A minibinder against a phosphoesterase from Clostridia

The starting design was a minibinder of 83 residues that rested two helices and a short strand against its target, a phosphoesterase from Clostridia. Every structure and outcome described here was computed, and none rests on a binding measurement.

Target sequence: MFRDRERRGKKRCFSPRQGSARLGGKDAGRRDFMKTVVVISDTHRNVAPLSQISQVLSECDIIVHLGDMASDARELMRTYPEKTYVLAGNNDFFGGADEVVIDVEGRRIFACHGHRYGVKSGTERLVAAAKTKLCDIALYGHTHEAETREENGVLLINPGCMTRYSYKKSYCYLVVEKTKAVATLVEIPERG

Starting binder sequence: QLKRIVIKDGDEARFIARALIRLIRRIEPSQPPEVQRKLRPVIRELQAVAGSDPERVSDEEVIRQAQVAVDKLTRVILEIAAQ

In silico complex, binder last:
Amino acid sequence: MFRDRERRGKKRCFSPRQGSARLGGKDAGRRDFMKTVVVISDTHRNVAPLSQISQVLSECDIIVHLGDMASDARELMRTYPEKTYVLAGNNDFFGGADEVVIDVEGRRIFACHGHRYGVKSGTERLVAAAKTKLCDIALYGHTHEAETREENGVLLINPGCMTRYSYKKSYCYLVVEKTKAVATLVEIPERG
Amino acid sequence: QLKRIVIKDGDEARFIARALIRLIRRIEPSQPPEVQRKLRPVIRELQAVAGSDPERVSDEEVIRQAQVAVDKLTRVILEIAAQ
């Protein structure tokens, strides 16, 4: 039934269906073409909002925590080690990479906390870094301001923050395939 | 409450709708009946968006339908976490 992909790594499988069902435009994101990325940043020791979105974190294809604090992603790394990327923020001295390029369906996503590129003063250096790495999507945090916009051919995404006392806790649900990327900024309401 | 979603055109709306249908299909079986009952109209709305005919439904209308469905889904997901 098809799944003998282990024998040849990734290219093995696939096969049987010539056709039609697959053509059905089917469902489920035909997983072949669409990947979902949950982007989180600046949790600052408040992990309760991550529990509020646990179903989304469980289902998505990739999780990215952009730092401050990288240690807030400890449980995500334990539960989803194969799909979780953790970046180091300006308050992170252990754990997390300074930056990473994530390849998703032929799209290259640049991810960093942003402080090393001066994102509080403008995004030109971040965009230049992303372009140098051949990325057309860049994920950053640090400013605590959720935002999506395009600059010089790069889709910039800041998921906002989840600090305990912020009235605007948020994350980004990013859907990516070869020719499209749609970022949805999702606020998490105050629990009181 | 929720931030507005920036969807550029009808094809993007159909794209996000397909992703959200996948999300619902994967989380729904494990939910209590009350949550399943709330998710079913949302999946139907998203299916209508994903299957809409670009020649019969304007981009503006399908974008609006997608935004409504996303807002409803987000509220259901947050309710699940609050249980």

Helix 1 of the binder supplied most of the interface. Its Phe15, Ile16, Ala19 and Leu20 covered a largely nonpolar target patch that included Met34, Tyr173, Val175 and Val182, while its Arg18 and Arg22 formed salt bridges with target Glu177 and Asp61, respectively. Helix 3 leaned on target Gln52, Gln55, Val56 and Pro189, and the strand lay beside target Thr184 and Glu187.

Each candidate was made from the template, meaning the best design up to that point, and compared with it. All mutations were in the binder.

1. The first candidate carried Lys3→Tyr + Ala19→Trp. Lys3, in the strand, had rested on target Glu187, and Ala19, in helix 1, on target Met34 and Val175. The pair came out far behind in the prediction and was dropped. The binder could no longer be placed reliably on the target. A bulky indole plausibly did not fit where a methyl group had sat, although the effects of the two mutations could not be separated.

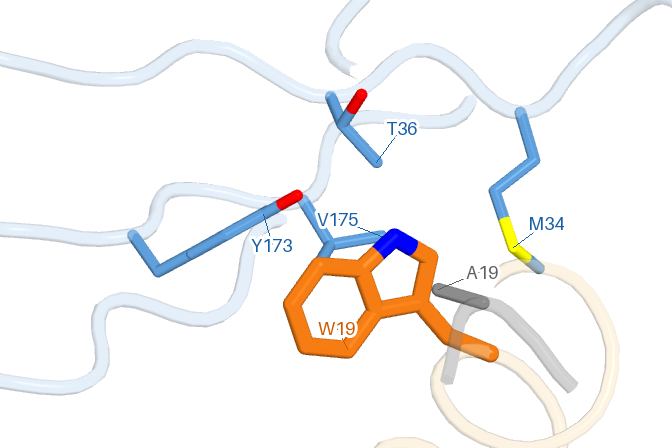
Ala19→Trp beside target Met34, Thr36, Tyr173 and Val175, with the old side chain in gray, the new one in orange and target residues in blue. Each close-up shows one of several predicted models, with close polar atoms joined by dashes; a bond that most other predictions lack is treated as absent in the text.

2. Ala19→Glu + Leu78→Arg put charges at two nonpolar contacts, one with target Met34 and Val175, the other between helix 3 and target Pro189. The combination was predicted to be severely damaging, and the template stayed. No dependable binding arrangement emerged. Burying a charge without a partner costs favorable interactions with water, a penalty that could have applied at either position.

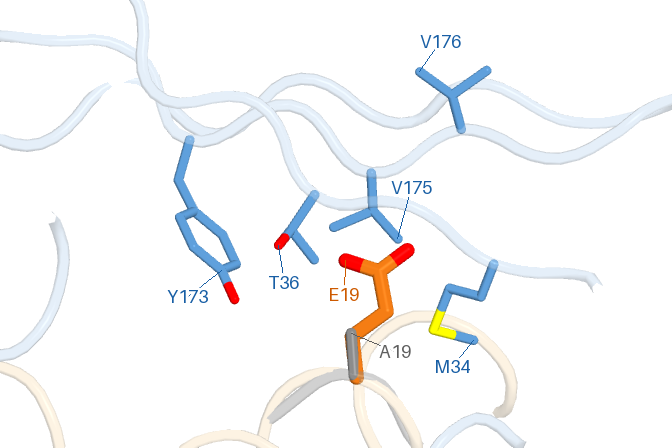
Ala19→Glu, laid onto the template's pose, near target Met34, Tyr173 and Val175.

3. Phe15→Gln replaced a helix 1 ring that had lain among target Met34, Val175, Val176, Glu177, Lys180 and Val182. In the prediction this candidate fell far behind, and it was discarded. Its position on the target was too uncertain to read contacts from. A polar amide was probably a poor match for a site lined by valines, a methionine and the carbon stems of charged side chains.

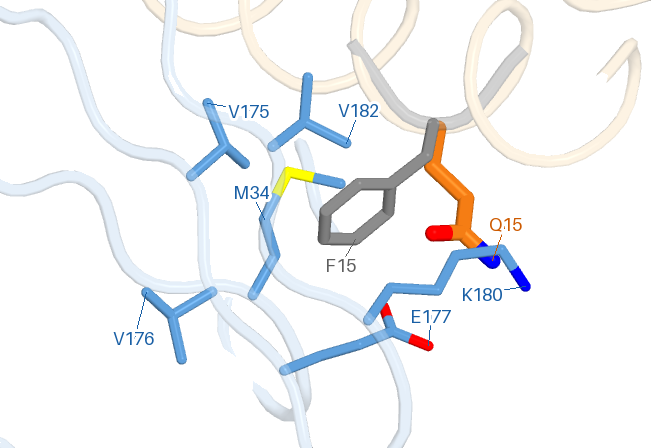
Phe15→Gln, laid onto the template's pose, among target Met34, Val175, Glu177, Lys180 and Val182.

4. Phe15→Leu exchanged the same ring, with its contacts around target Val175 and Val182, for a branched aliphatic group. It came out far ahead in the prediction and became the template. Leu15 retained target Val175, Glu177, Lys180 and Val182, while binder Ala19, Leu23 and Ile27 gained contacts with target Tyr173, Val56 and Gln55, respectively. A smaller side chain that was still hydrophobic may have let the whole helix settle more closely.

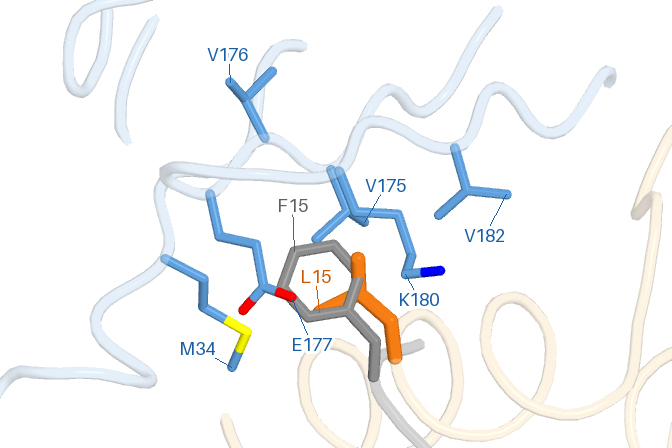
Phe15→Leu among target Met34, Val175, Glu177, Lys180 and Val182.

5. Next came Arg22→His + Gln31→Ser. Arg22, in helix 1, had touched target Met34, hydrogen-bonded to Thr36 and formed salt bridges with Glu59 and Asp61; the binder's loop residue Gln31 had only grazed target Gln55. Heavy damage was predicted, so neither mutation was kept. Both new residues lacked a lasting target contact, and binder Ala19 lost target Tyr173. Short, mostly neutral histidine could hardly replace arginine between two carboxylates, making it the likelier cause, though it was not tested alone.

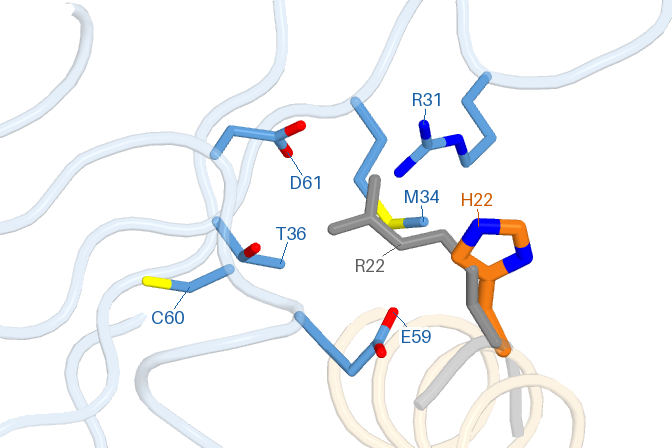
Arg22→His with target Met34, Thr36, Glu59 and Asp61.

6. Ile77→Phe enlarged a helix 3 residue that had sat against target Gln55 and Val56. The prediction put it behind the template, which was retained. Phe77 only brushed Val56, and binder Thr74, Leu78 and Ile80 lost their contacts with target Val186, Gln52 and Gln55, respectively. Losses spread along the helix suggested that the rigid ring had nudged it away.

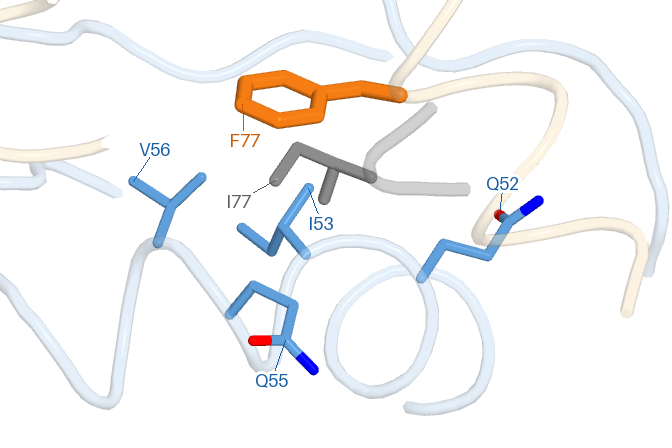
Ile77→Phe beside target Gln52, Ile53, Gln55 and Val56.

7. Ile16→Leu moved the branch point of a helix 1 side chain that, in this template, had contacted target Val182. It was predicted to be advantageous and was carried forward. Leu16 lay against target Tyr173 instead, and binder Asp11 gained a contact with target Lys180. Leucine's shape may have suited the tyrosine ring better, and its greater preference for helices could also have helped.

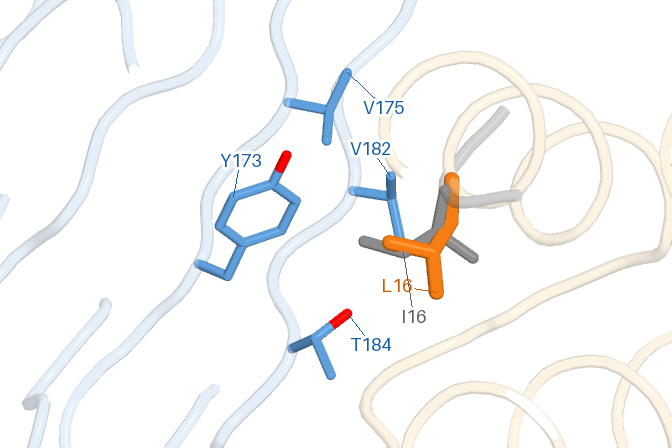
Ile16→Leu with target Tyr173, Val175, Val182 and Thr184.

8. Ile7→Ala trimmed a loop residue that had made only glancing contact with target Val182. The candidate came out about level in the prediction and was not adopted. Ala7 still skimmed Val182, and binder Val6 gained a backbone hydrogen bond to target Thr184. The larger side chain had apparently contributed little.

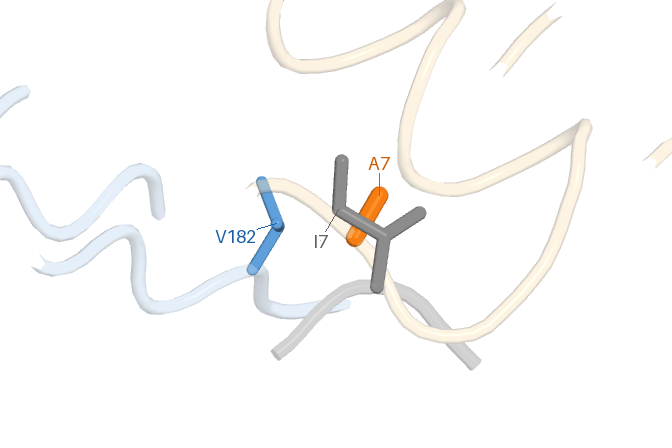
Ile7→Ala next to target Val182.

9. In Val6→Leu + Leu78→Tyr, the loop valine had lightly touched target Thr148, Ala183 and Leu185, and the helix 3 leucine had rested on target Gln52 and Pro189. The pair was predicted to be tolerated without benefit, leaving the template unchanged. Tyr78 kept both contacts and added target Ile188 and a hydrogen bond to the backbone of target Glu187. Binder Gln31 also hydrogen-bonded to target Gln55, but Leu6 had no stable partner and binder Thr74 lost target Val186. Gains and losses may have cancelled.

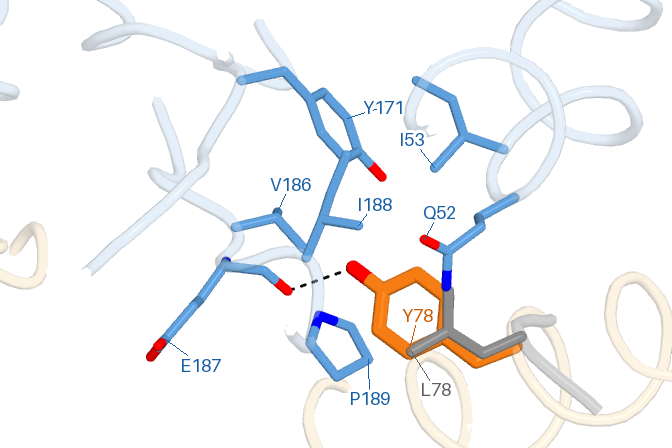
Leu78→Tyr near target Gln52, Glu187, Ile188 and Pro189.

10. Arg22→Ile + Gln31→Leu made two polar positions hydrophobic. Arg22 had bonded to target Thr36, Glu59 and Asp61, whereas Gln31 had scarcely reached target Gln55. This candidate finished far behind in the prediction and was set aside. Ile22 touched target Gly29 in place of the polar network, and Leu31 remained marginal. Target Val182 traded binder Leu15 for Leu16, and binder Ile80 lost target Gln55. As in candidate 5, the missing salt bridges were the probable cause, with the same caveat that Gln31 had also changed.

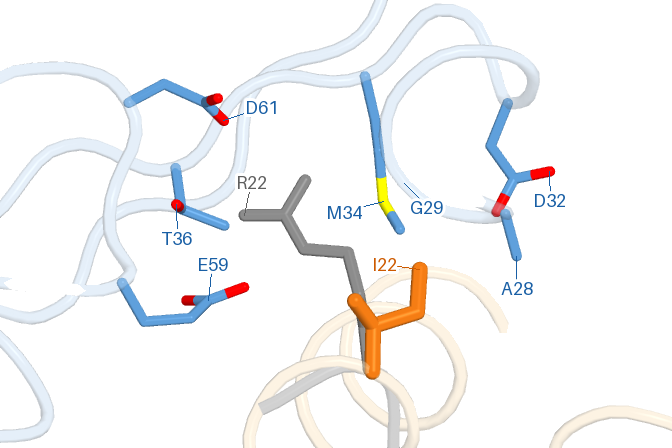
Arg22→Ile with target Gly29, Thr36, Glu59 and Asp61.

11. Ala81→Leu lengthened a residue near the end of helix 3 that had sat on target Gln52. Predicted to be damaging, it was not retained. Leu81 found no consistent contact, binder Arg26 lost its salt bridge to target Glu59, and binder Thr74 and Ile77 parted from target Val186 and Val56, respectively. The binder seemed to have shifted to accommodate the extra bulk.

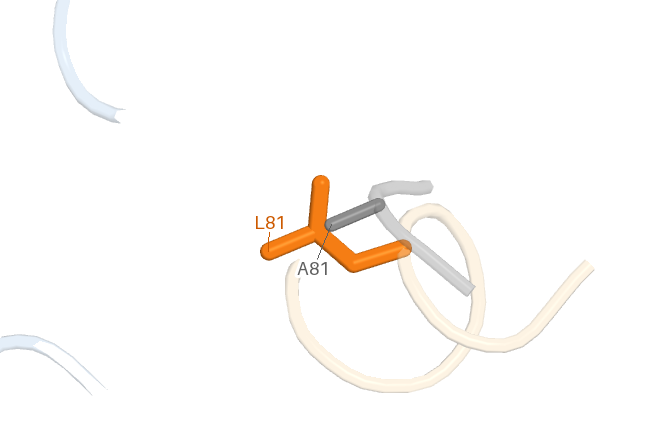
Ala81→Leu, with the old binder laid onto the new pose and no target residue near enough to draw.

12. Lys3→Ala + Ile7→Ala shortened a strand residue that by now had no persistent target contact and a loop residue that had grazed target Val182. The pair came out ahead in the prediction and became the template. Ala3 lightly met target Thr184, Leu185 and Val186, and Ala7 still grazed Val182. Binder Leu2 gained a backbone hydrogen bond with target Glu187 and a contact with Pro189, while binder Val6 reached target Thr148. Since Ile7→Ala alone had been neutral, Lys3→Ala probably made the difference, perhaps by letting the two backbones approach.

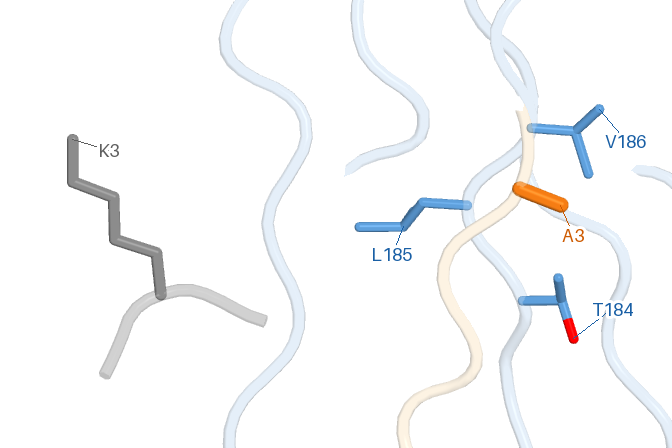
Lys3→Ala, with the old binder laid onto the new pose, beside target Thr184, Leu185 and Val186.

13. Leu15→Tyr + Leu20→Trp brought two aromatic residues into helix 1. Leu15 had nestled among target Met34, Val175, Glu177, Lys180 and Val182, and Leu20 against target Tyr173. The prediction placed the candidate behind, so both leucines stayed. Trp20 added target Thr184, but Tyr15 lost target Val182. Among other shifts, binder Leu16 moved from target Tyr173 to Val182, and binder Arg18 lost its salt bridge with target Glu177. Either ring could have disturbed the seating of the helix.

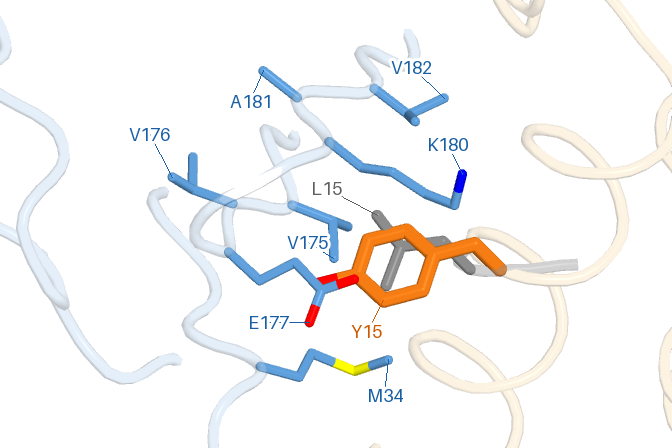
Leu15→Tyr among target Met34, Val175, Glu177, Lys180 and Val182.

14. Ile27→Leu altered a helix 1 residue that had leaned on target Gln55. Little change was predicted, and the template kept its isoleucine. Leu27 made the same contact, although binder Gln31 lost its hydrogen bond to that glutamine. Either branching pattern appeared to serve here.

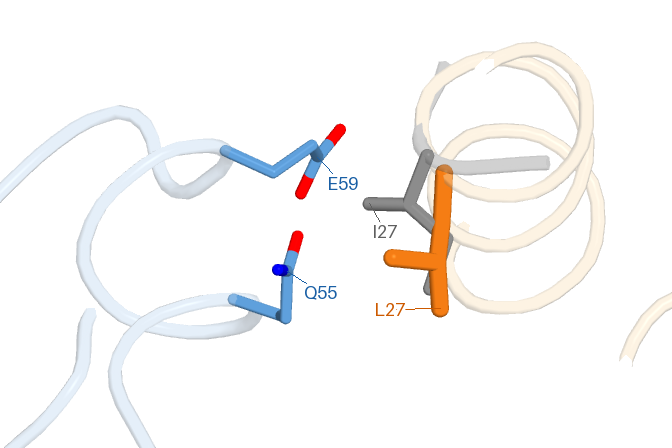
Ile27→Leu beside target Gln55 and Glu59.

15. Asp11→Arg reversed a charge early in helix 1, where the aspartate had touched target Lys180. The reversal was predicted to be tolerated, with no gain, and was not carried forward. Arg11 also rested on Lys180, and binder Arg18 came close to that like charge. The contact at position 11 probably depended little on charge attraction.

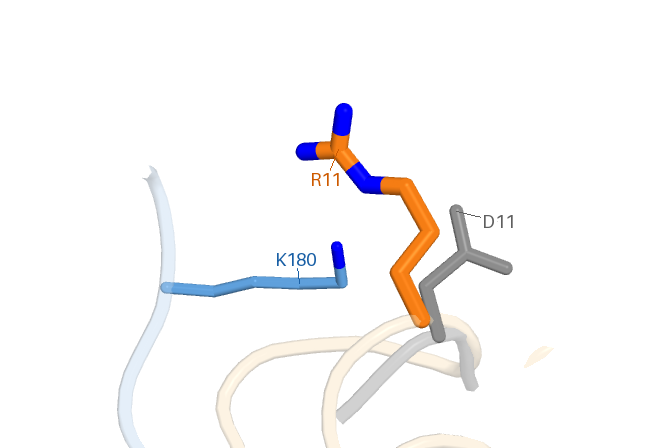
Asp11→Arg next to target Lys180.

16. Ile5→Val removed one carbon from a strand residue that had brushed target Val182, Ala183 and Thr184. Candidate and template were about even in the prediction, and the template stood. Val5 made the same faint contacts, suggesting that the extra carbon mattered little; both residues are well suited to strands.

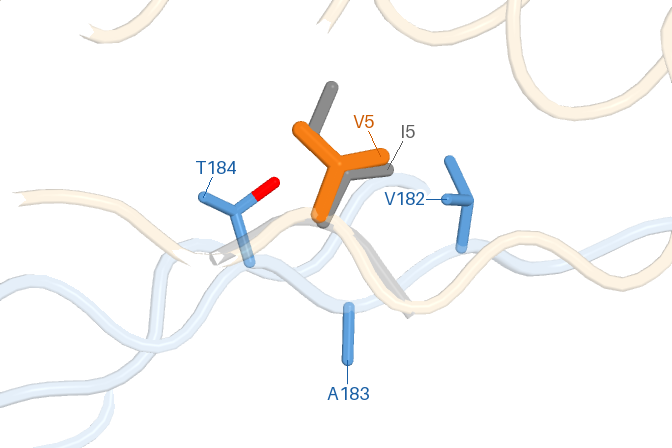
Ile5→Val alongside target Val182, Ala183 and Thr184.

17. Leu78→Ile reshaped the helix 3 side chain that had lain on target Pro189. It came out neither ahead nor behind in the prediction and was left aside. Ile78 preserved the contact, so the proline ring seemed to accept nonpolar partners of different shapes.

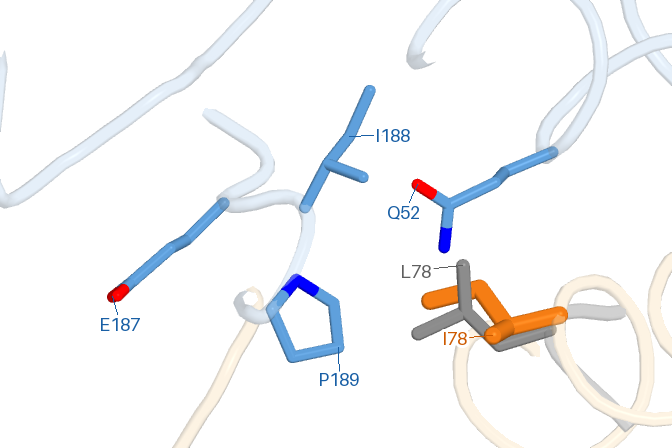
Leu78→Ile near target Gln52, Glu187, Ile188 and Pro189.

18. Leu2→Ser + Arg4→Lys changed two residues near the N terminus whose backbones had hydrogen-bonded to those of target Glu187 and Leu185, respectively; Leu2 had also touched target Pro189. The pair was predicted to be tolerated but no better, and was not adopted. Both backbone bonds survived, which probably explained the tolerance. The Pro189 contact and binder Gln31's bond to target Gln55 disappeared, while binder Ala3 settled against target Val186.

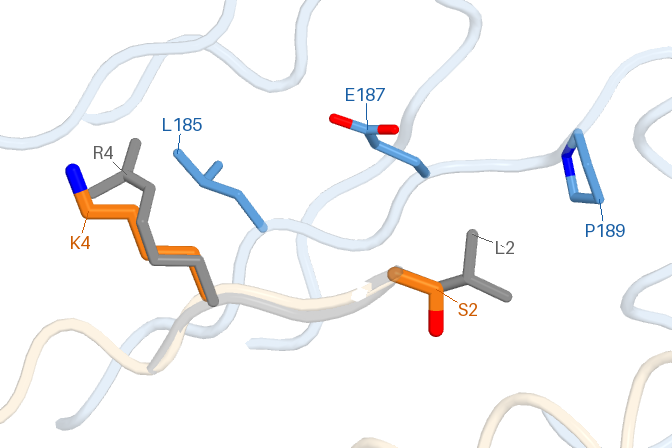
Leu2→Ser + Arg4→Lys with target Leu185, Glu187 and Pro189.

The best design overall was candidate 12, which differed from the start by Lys3→Ala + Ile7→Ala + Phe15→Leu + Ile16→Leu. It came out far ahead of the starting design in the prediction, with a confidently modelled interface.

Final binder sequence: QLARIVAKDGDEARLLARALIRLIRRIEPSQPPEVQRKLRPVIRELQAVAGSDPERVSDEEVIRQAQVAVDKLTRVILEIAAQ

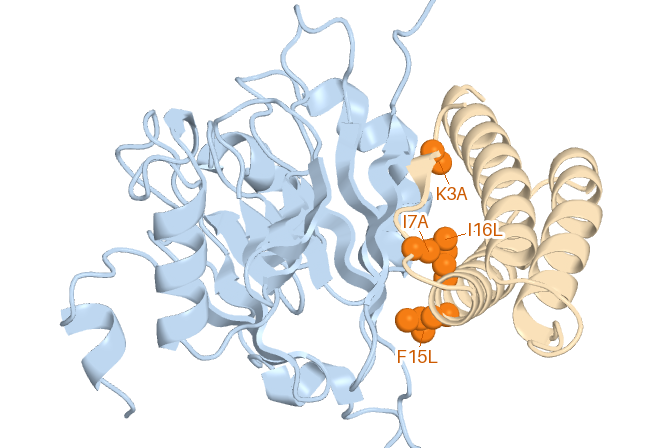
The whole final complex, with the target in pale blue, the binder in pale orange and side chains that differ from the start as orange spheres.

Against this target, the predictions favored a helix 1 with compact hydrophobic side chains facing target Met34, Tyr173, Val175 and Val182. Leucine was preferred at binder positions 15 and 16, supported by Ala19 and Leu20, which were varied only in pairs. Along the rim, the favored design used Arg18, Arg22 and Arg26 to meet target Glu177, Asp61 and Glu59, with the strongest evidence for Arg22. On helix 3, the predictions preferred Ile77 and a small Ala81 against target Val56 and Gln52. They also favored a small residue at binder position 3, where the neighboring backbone paired with target Ala183, Leu185 and Glu187.

Binder positions 2, 4, 5, 6, 7, 11, 27 and 78 each accepted some variation. The predictions argued against glutamine or an aromatic ring at position 15 and extra bulk at 77 or 81. Less directly, they also argued against bulk or charge at 19 and against giving up the long, positively charged side chain at 22.